# Shaping a minibinder against a DUF4327 family protein

The target is a DUF4327 family protein from Cyanophyceae, or possibly one domain of it.

Target sequence: MTQQVTQQVAHPMVKLQRKVSTLVESKILKPSDSIWKIAFLYEDEWPYWKEELTDFGFSMQDPVQDLLVVEAWDDEEE

The starting design, a 94-residue minibinder: SPESEEIKIRLYEELAELLSEIEEMLIEEGDEDEEIYSLIDQAIGAARERDEEALSDLMNRFLNRVIDYTLKKGSPRLRKKIMELMEVDDRLRQ

Here is the predicted structure of the unmutated complex.
């Protein structure tokens, strides 16, 4: 049964990335803003996002643009 | 450029003032995390000395703790001041 292949649930960080992209398009965030600014926009999710971003190798002082250009989240063994 | 350096000097001064105000708010709110106070005191000093490298490290360590506190227990007034701090810090690093 391949009609509905739903095992490809988007990586949780892809959801954050899309949300942040929308905020940049809406000019609520600038690409040059630090990732710290996301904390107050997604307060309930921030402890989770911070941990995942840190594990991936981000500093929260990094610009939001660095988050937006990530192409592969689930390939961390590289 | 002399104008760019004057702007940076003003940003360091604004950063030190914001940090001092935030420390007062943390005391008023009864934050008991001694590391937050140690970090913010050091960050104020680094800002006043315009020590870019020290300030960057101290600010990152401070924000890592204070944002967590602010989201769990912080007042709306503290939240607003932390956001002002981050805006100035972002400008300083650009």

The target's site combines the aromatic Trp36, Phe40 and Trp46 with the charged Lys37, Glu43 and Lys50, all in helices. Loops contribute Asp33, Ser34 and Gln61. The binder meets this surface with helices 3 and 4.

All structures and binding outcomes here are computed, not measured. Each step mutates one binder residue in the best design so far, and only improvements are carried forward.

## The loops and the aromatic patch

With p.Asp90Asn, the binder is predicted to bind about as tightly as the starting design. On helix 4, Asp90 hydrogen-bonds to target Ser34 and forms a salt bridge with Lys37, but lies near the like-charged Asp33. Asparagine instead bonds to the target's Ser32 backbone. Lost attraction and relieved repulsion may cancel, and Asp90 stays.

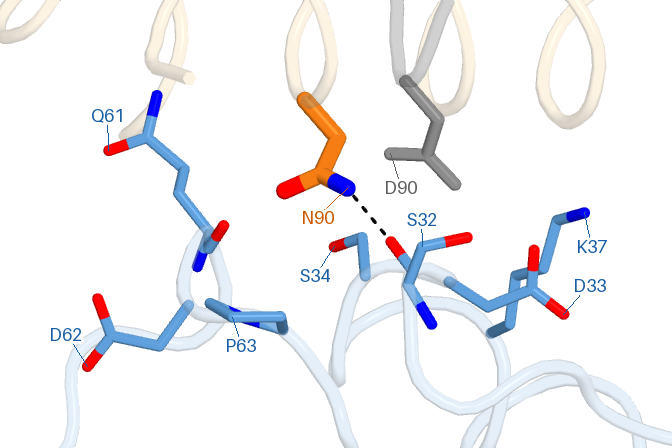
p.Asp90Asn near target Ser32, Asp33, Ser34 and Lys37, with the old side chain gray, the new one orange and target residues blue. The close-ups each come from a single predicted structure, whose polar contacts are dashed; the description keeps to bonds found in a majority of the models.

If the binder undergoes p.Leu71Ser, its complex is expected to form less readily. Leu71, on helix 3, packs against target Phe40, Glu43 and Trp46. The serine variant has no reliable pose, but a small polar group probably covers these rings poorly.

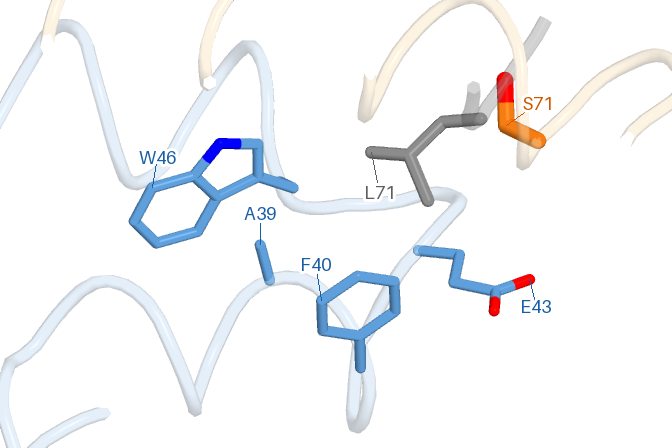
p.Leu71Ser beside target Phe40, Glu43 and Trp46.

Swap in p.Met59Gly and the binder ends up weaker in the prediction. This helix 3 position only grazes target Gln61 with either residue, so contacts do not explain the loss. Glycine may destabilize the helix here.

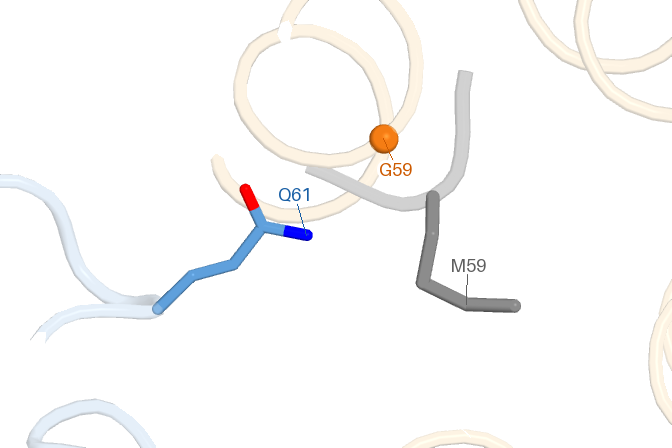
p.Met59Gly with target Gln61.

Modelling places p.Ser56Leu about level with the best design so far. Both residues, on helix 3, merely brush target Gln61. Binder Arg93 gains a hydrogen bond to that residue's backbone while binder Asn64 loses its backbone bond to target Lys50, possibly an even trade.

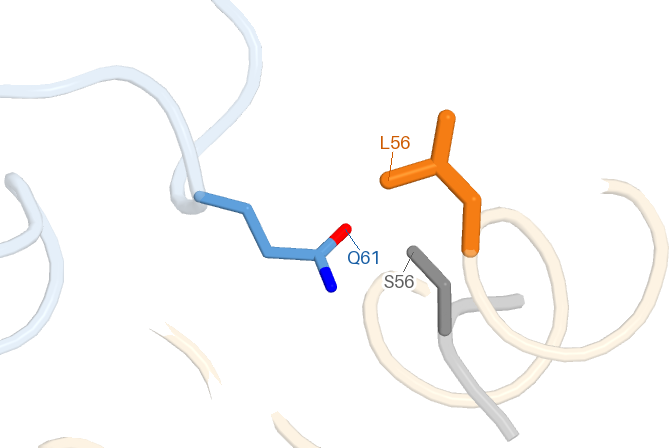
p.Ser56Leu with target Gln61.

With p.Leu71Gly, predicted binding is far weaker. No trustworthy pose emerges, but glycine has no side chain to replace leucine's packing against target Phe40, Glu43 and Trp46.

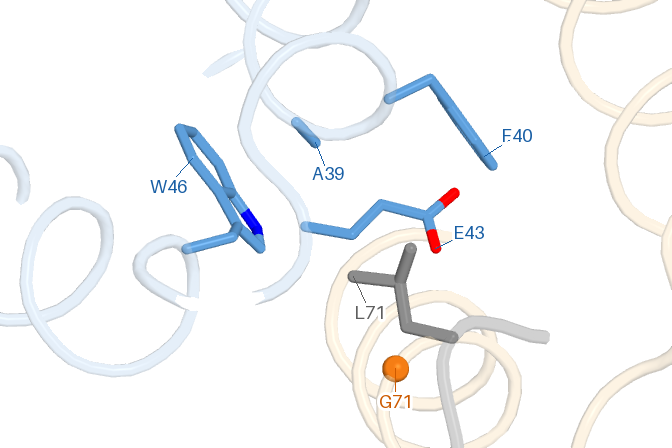
p.Leu71Gly beside target Phe40, Glu43 and Trp46.

If the binder undergoes p.Glu87Phe, the modelled complex forms less readily. Glu87, on helix 4, forms a salt bridge with target Lys37, whereas phenylalanine only packs against it. The charge pair seems worth more than the packing, despite glutamate's closeness to target Asp33.

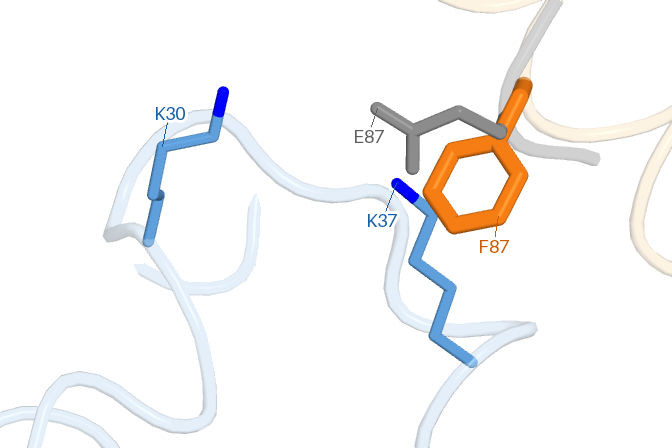
p.Glu87Phe near target Lys30 and Lys37.

Swap in p.Leu71Glu and the result is a far weaker predicted binder. Its pose is uncertain. Replacing leucine's hydrocarbon with a negative charge beside target Glu43 plausibly adds repulsion to the loss of hydrophobic packing.

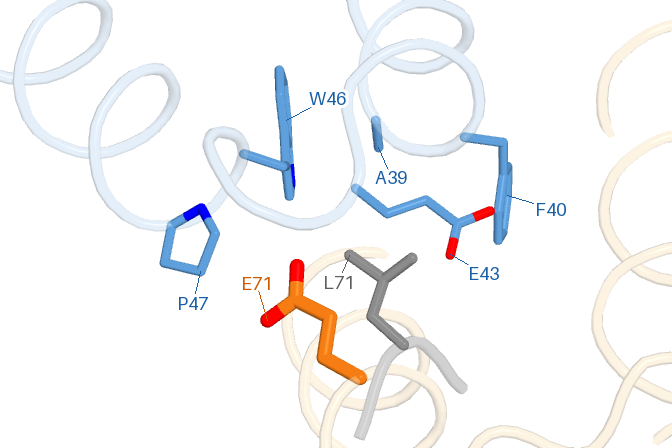
p.Leu71Glu, laid onto the earlier design's pose, with target Phe40, Glu43 and Trp46.

Calculation puts p.Ile67Phe below the best design so far. Ile67, on helix 3, packs against target Trp36 and Phe40. Phenylalanine keeps both and reaches Ala39, but binder Asn64 loses its bond to target Lys50. The ring may be too bulky to sit comfortably.

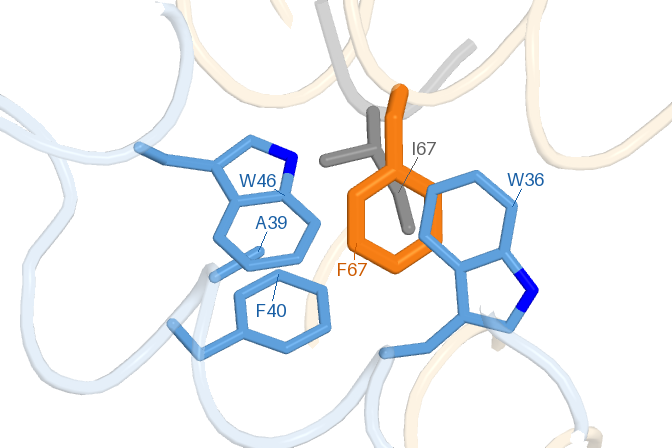
p.Ile67Phe among target Trp36, Ala39, Phe40 and Trp46.

With p.Leu71Asn, the binder is predicted to bind less tightly. Asparagine touches target Glu43 and hydrogen-bonds to its backbone, but gives up Phe40 and Trp46. Elsewhere, binder Ser56 and Asn60 gain bonds to target Gln61 and Trp36 respectively, while the bond to Lys50 disappears. These gains apparently cannot replace leucine's aromatic contacts.

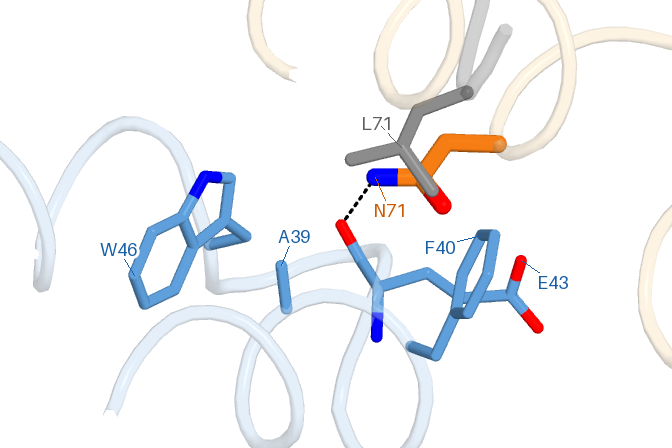
p.Leu71Asn beside target Phe40, Glu43 and Trp46.

## Helix 4 and the middle of helix 3

If the binder undergoes p.Arg79Phe, its complex is expected to form far less readily. Arg79, on helix 4, packs against target Phe40, hydrogen-bonds to its backbone and forms a salt bridge with Glu43. The variant cannot be placed with confidence, but a phenyl ring can supply neither polar interaction.

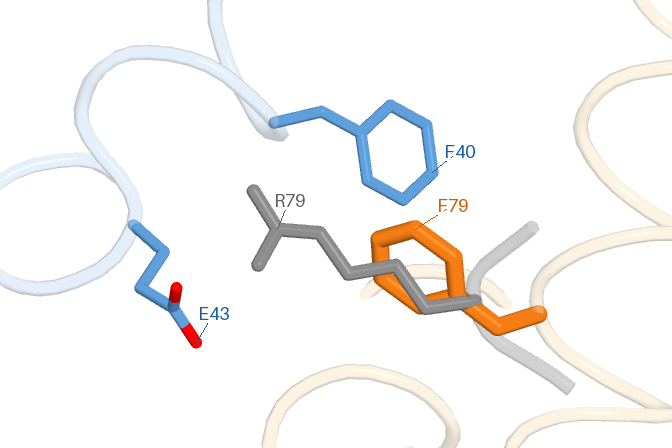
p.Arg79Phe with target Phe40 and Glu43.

Swap in p.Met86Glu and the binder comes out weaker in the model. Met86, on helix 4, lies against target Trp36 and Phe40. The variant's pose is unresolved, though burying a charge against these rings is probably costly.

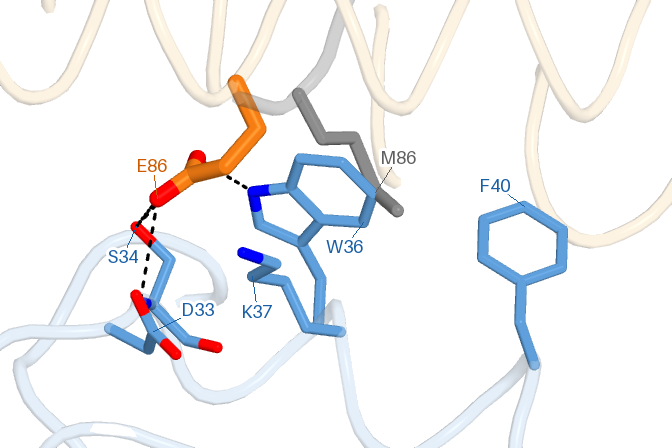
p.Met86Glu near target Trp36, Lys37 and Phe40.

Modelling places p.Asn64Gly above the best design so far. On helix 3, Asn64 makes a backbone hydrogen bond to target Lys50, while glycine scarcely reaches Lys50 or Trp36. However, binder Ser56 now bonds to target Gln61, and binder Asn60 both bonds to and packs against target Trp36. Removing the side chain may let the helix settle better. Gly64 is carried forward.

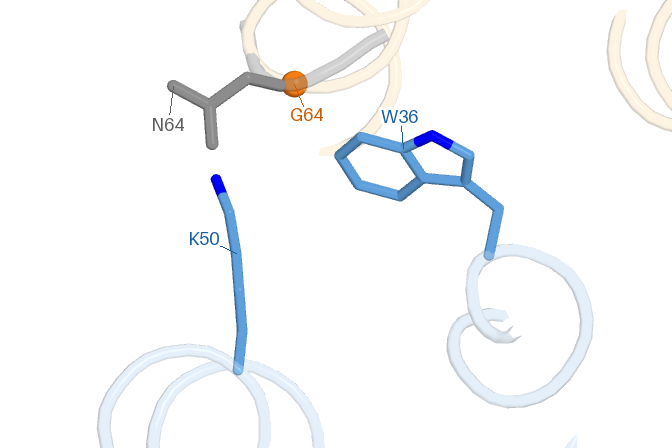
p.Asn64Gly with target Trp36 and Lys50.

With p.Met86Asn, the binder is predicted to bind far less tightly. Methionine now packs against target Trp36, Lys37 and Phe40. Asparagine still touches both rings and hydrogen-bonds to Lys37, but the pose shifts. Some contacts appear elsewhere, while binder Ser56 loses its bonds to target Gln61 and binder Asn60 its packing on target Trp36. Polarity again seems unwelcome here.

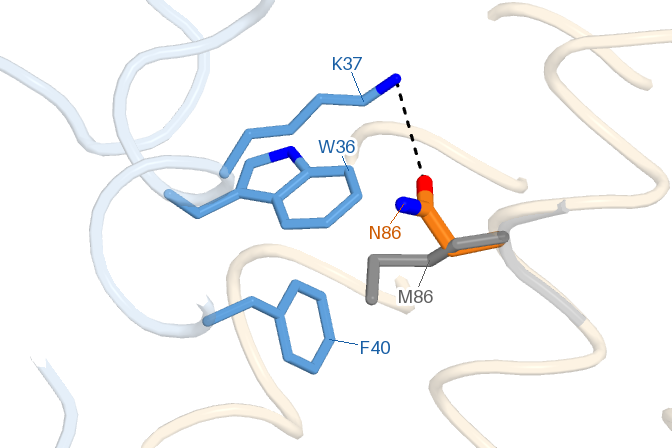
p.Met86Asn with target Trp36, Lys37 and Phe40, the old binder laid onto the new pose.

If the binder undergoes p.Arg93Gln, the computed complex forms far less readily. Arg93, on helix 4, packs against target Gln61 and hydrogen-bonds to its backbone. The shorter glutamine hardly makes contact, suggesting that arginine's reach secures this edge.

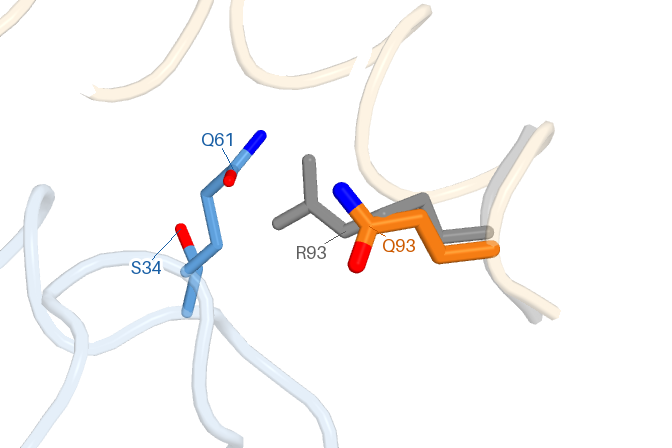
p.Arg93Gln near target Ser34 and Gln61.

## Around target Phe40 and Glu43

Swap in p.Leu71Gln and the binder ends up weaker in the prediction. Of leucine's target partners, glutamine keeps only Trp46. Binder Ile67 picks up target Ala39, but binder Thr70 loses target Phe40. An amide seems a poor substitute for hydrocarbon, even with this longer reach.

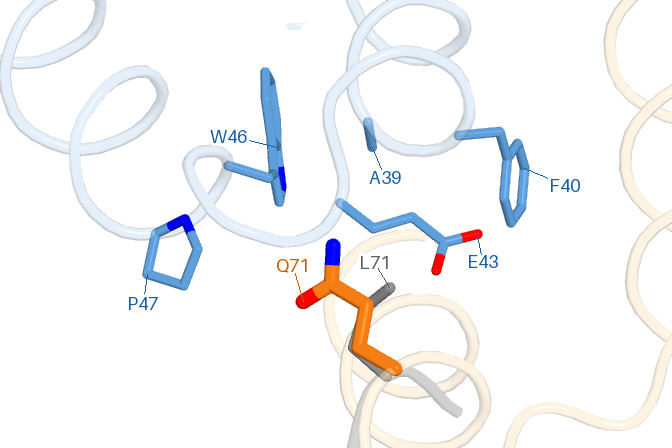
p.Leu71Gln beside target Phe40, Glu43 and Trp46.

Calculation puts p.Thr70Tyr above the best design so far. Thr70, on helix 3, packs only against target Phe40. Tyrosine keeps that contact, packs against Glu43 and hydrogen-bonds to it. Binder Arg79 regains its bond to the target's Phe40 backbone, although binder Leu71 loses touch with Phe40. A ring with a hydroxyl tip likely suits this boundary between aromatic and charged surface. Tyr70 is carried forward.

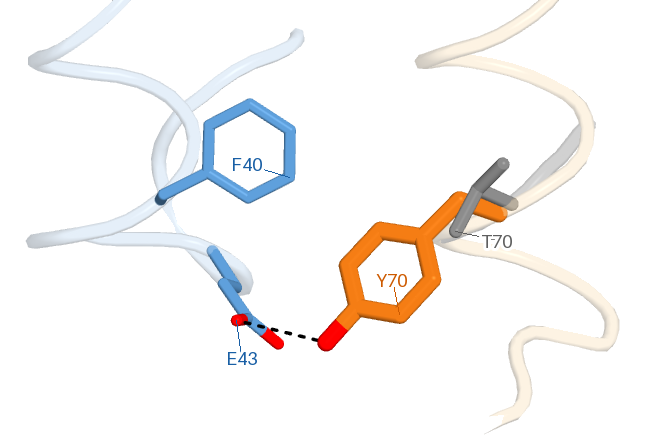
p.Thr70Tyr with target Phe40 and Glu43.

With p.Leu71Gln, this time beside Tyr70, predicted binding is far weaker. Leucine packs against target Glu43 and Trp46, whereas glutamine only skims them and Ala39. Binder Tyr70 also loses its packing on target Glu43, so leucine may help support its neighbour.

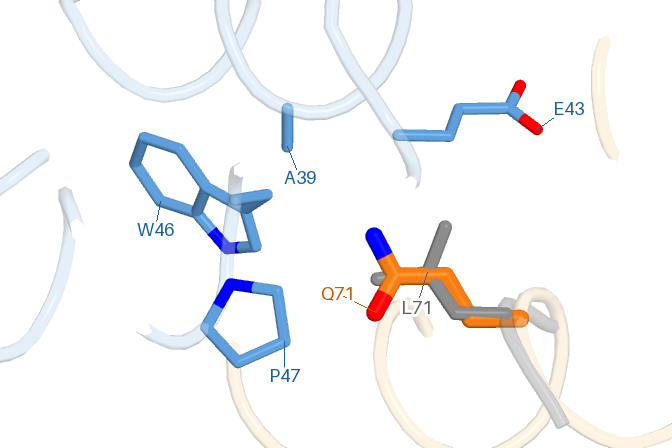
p.Leu71Gln with target Ala39, Glu43, Trp46 and Pro47.

If the binder undergoes p.Met86Ile, its complex is expected to form more readily. Both residues pack against target Trp36, Lys37 and Phe40, so the contacts alone do not explain the gain. Isoleucine stays hydrophobic, unlike glutamate and asparagine, and its stiffer, branched shape may fit better. Ile86 is kept.

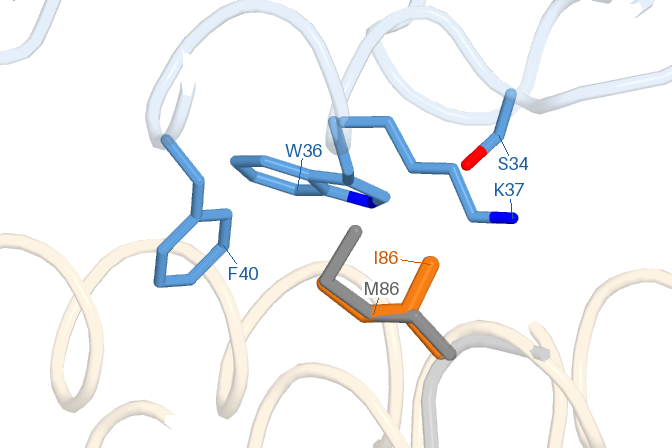
p.Met86Ile among target Ser34, Trp36, Lys37 and Phe40.

## The whole interface

The best design overall combines p.Asn64Gly, p.Thr70Tyr and p.Met86Ile. It is predicted to bind far better than the starting design, and its interface is modelled with confidence.

Final sequence: SPESEEIKIRLYEELAELLSEIEEMLIEEGDEDEEIYSLIDQAIGAARERDEEALSDLMNRFLGRVIDYYLKKGSPRLRKKIMELIEVDDRLRQ

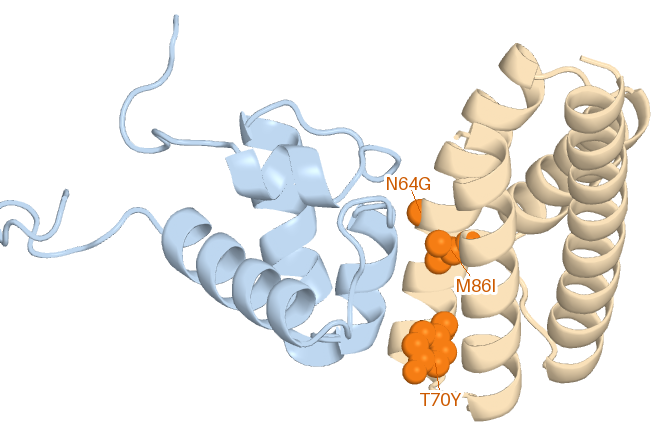
The final complex, with the target pale blue, the binder pale orange and side chains that differ from the start as orange spheres.

The predictions favor a hydrophobic cover over the target's aromatic residues. Binder Ile67 and Ile86 span target Trp36 and Phe40, while binder Leu71 covers target Trp46. Binder Leu63, Ile82 and Met83 add packing, though they remain untested.

Around this core, the models prefer long side chains with complementary polar ends: binder Tyr70 and Arg79 for target Glu43, binder Glu87 for target Lys37, and binder Arg93 for target Gln61. Glycine suits binder position 64, while positions 56 and 90 tolerate leucine and asparagine respectively.

In the binder, the predictions argue against polar or charged residues at 71 and 86, glycine at 59 or 71, phenylalanine at 67, 79 or 87, and shortening Arg93 to glutamine.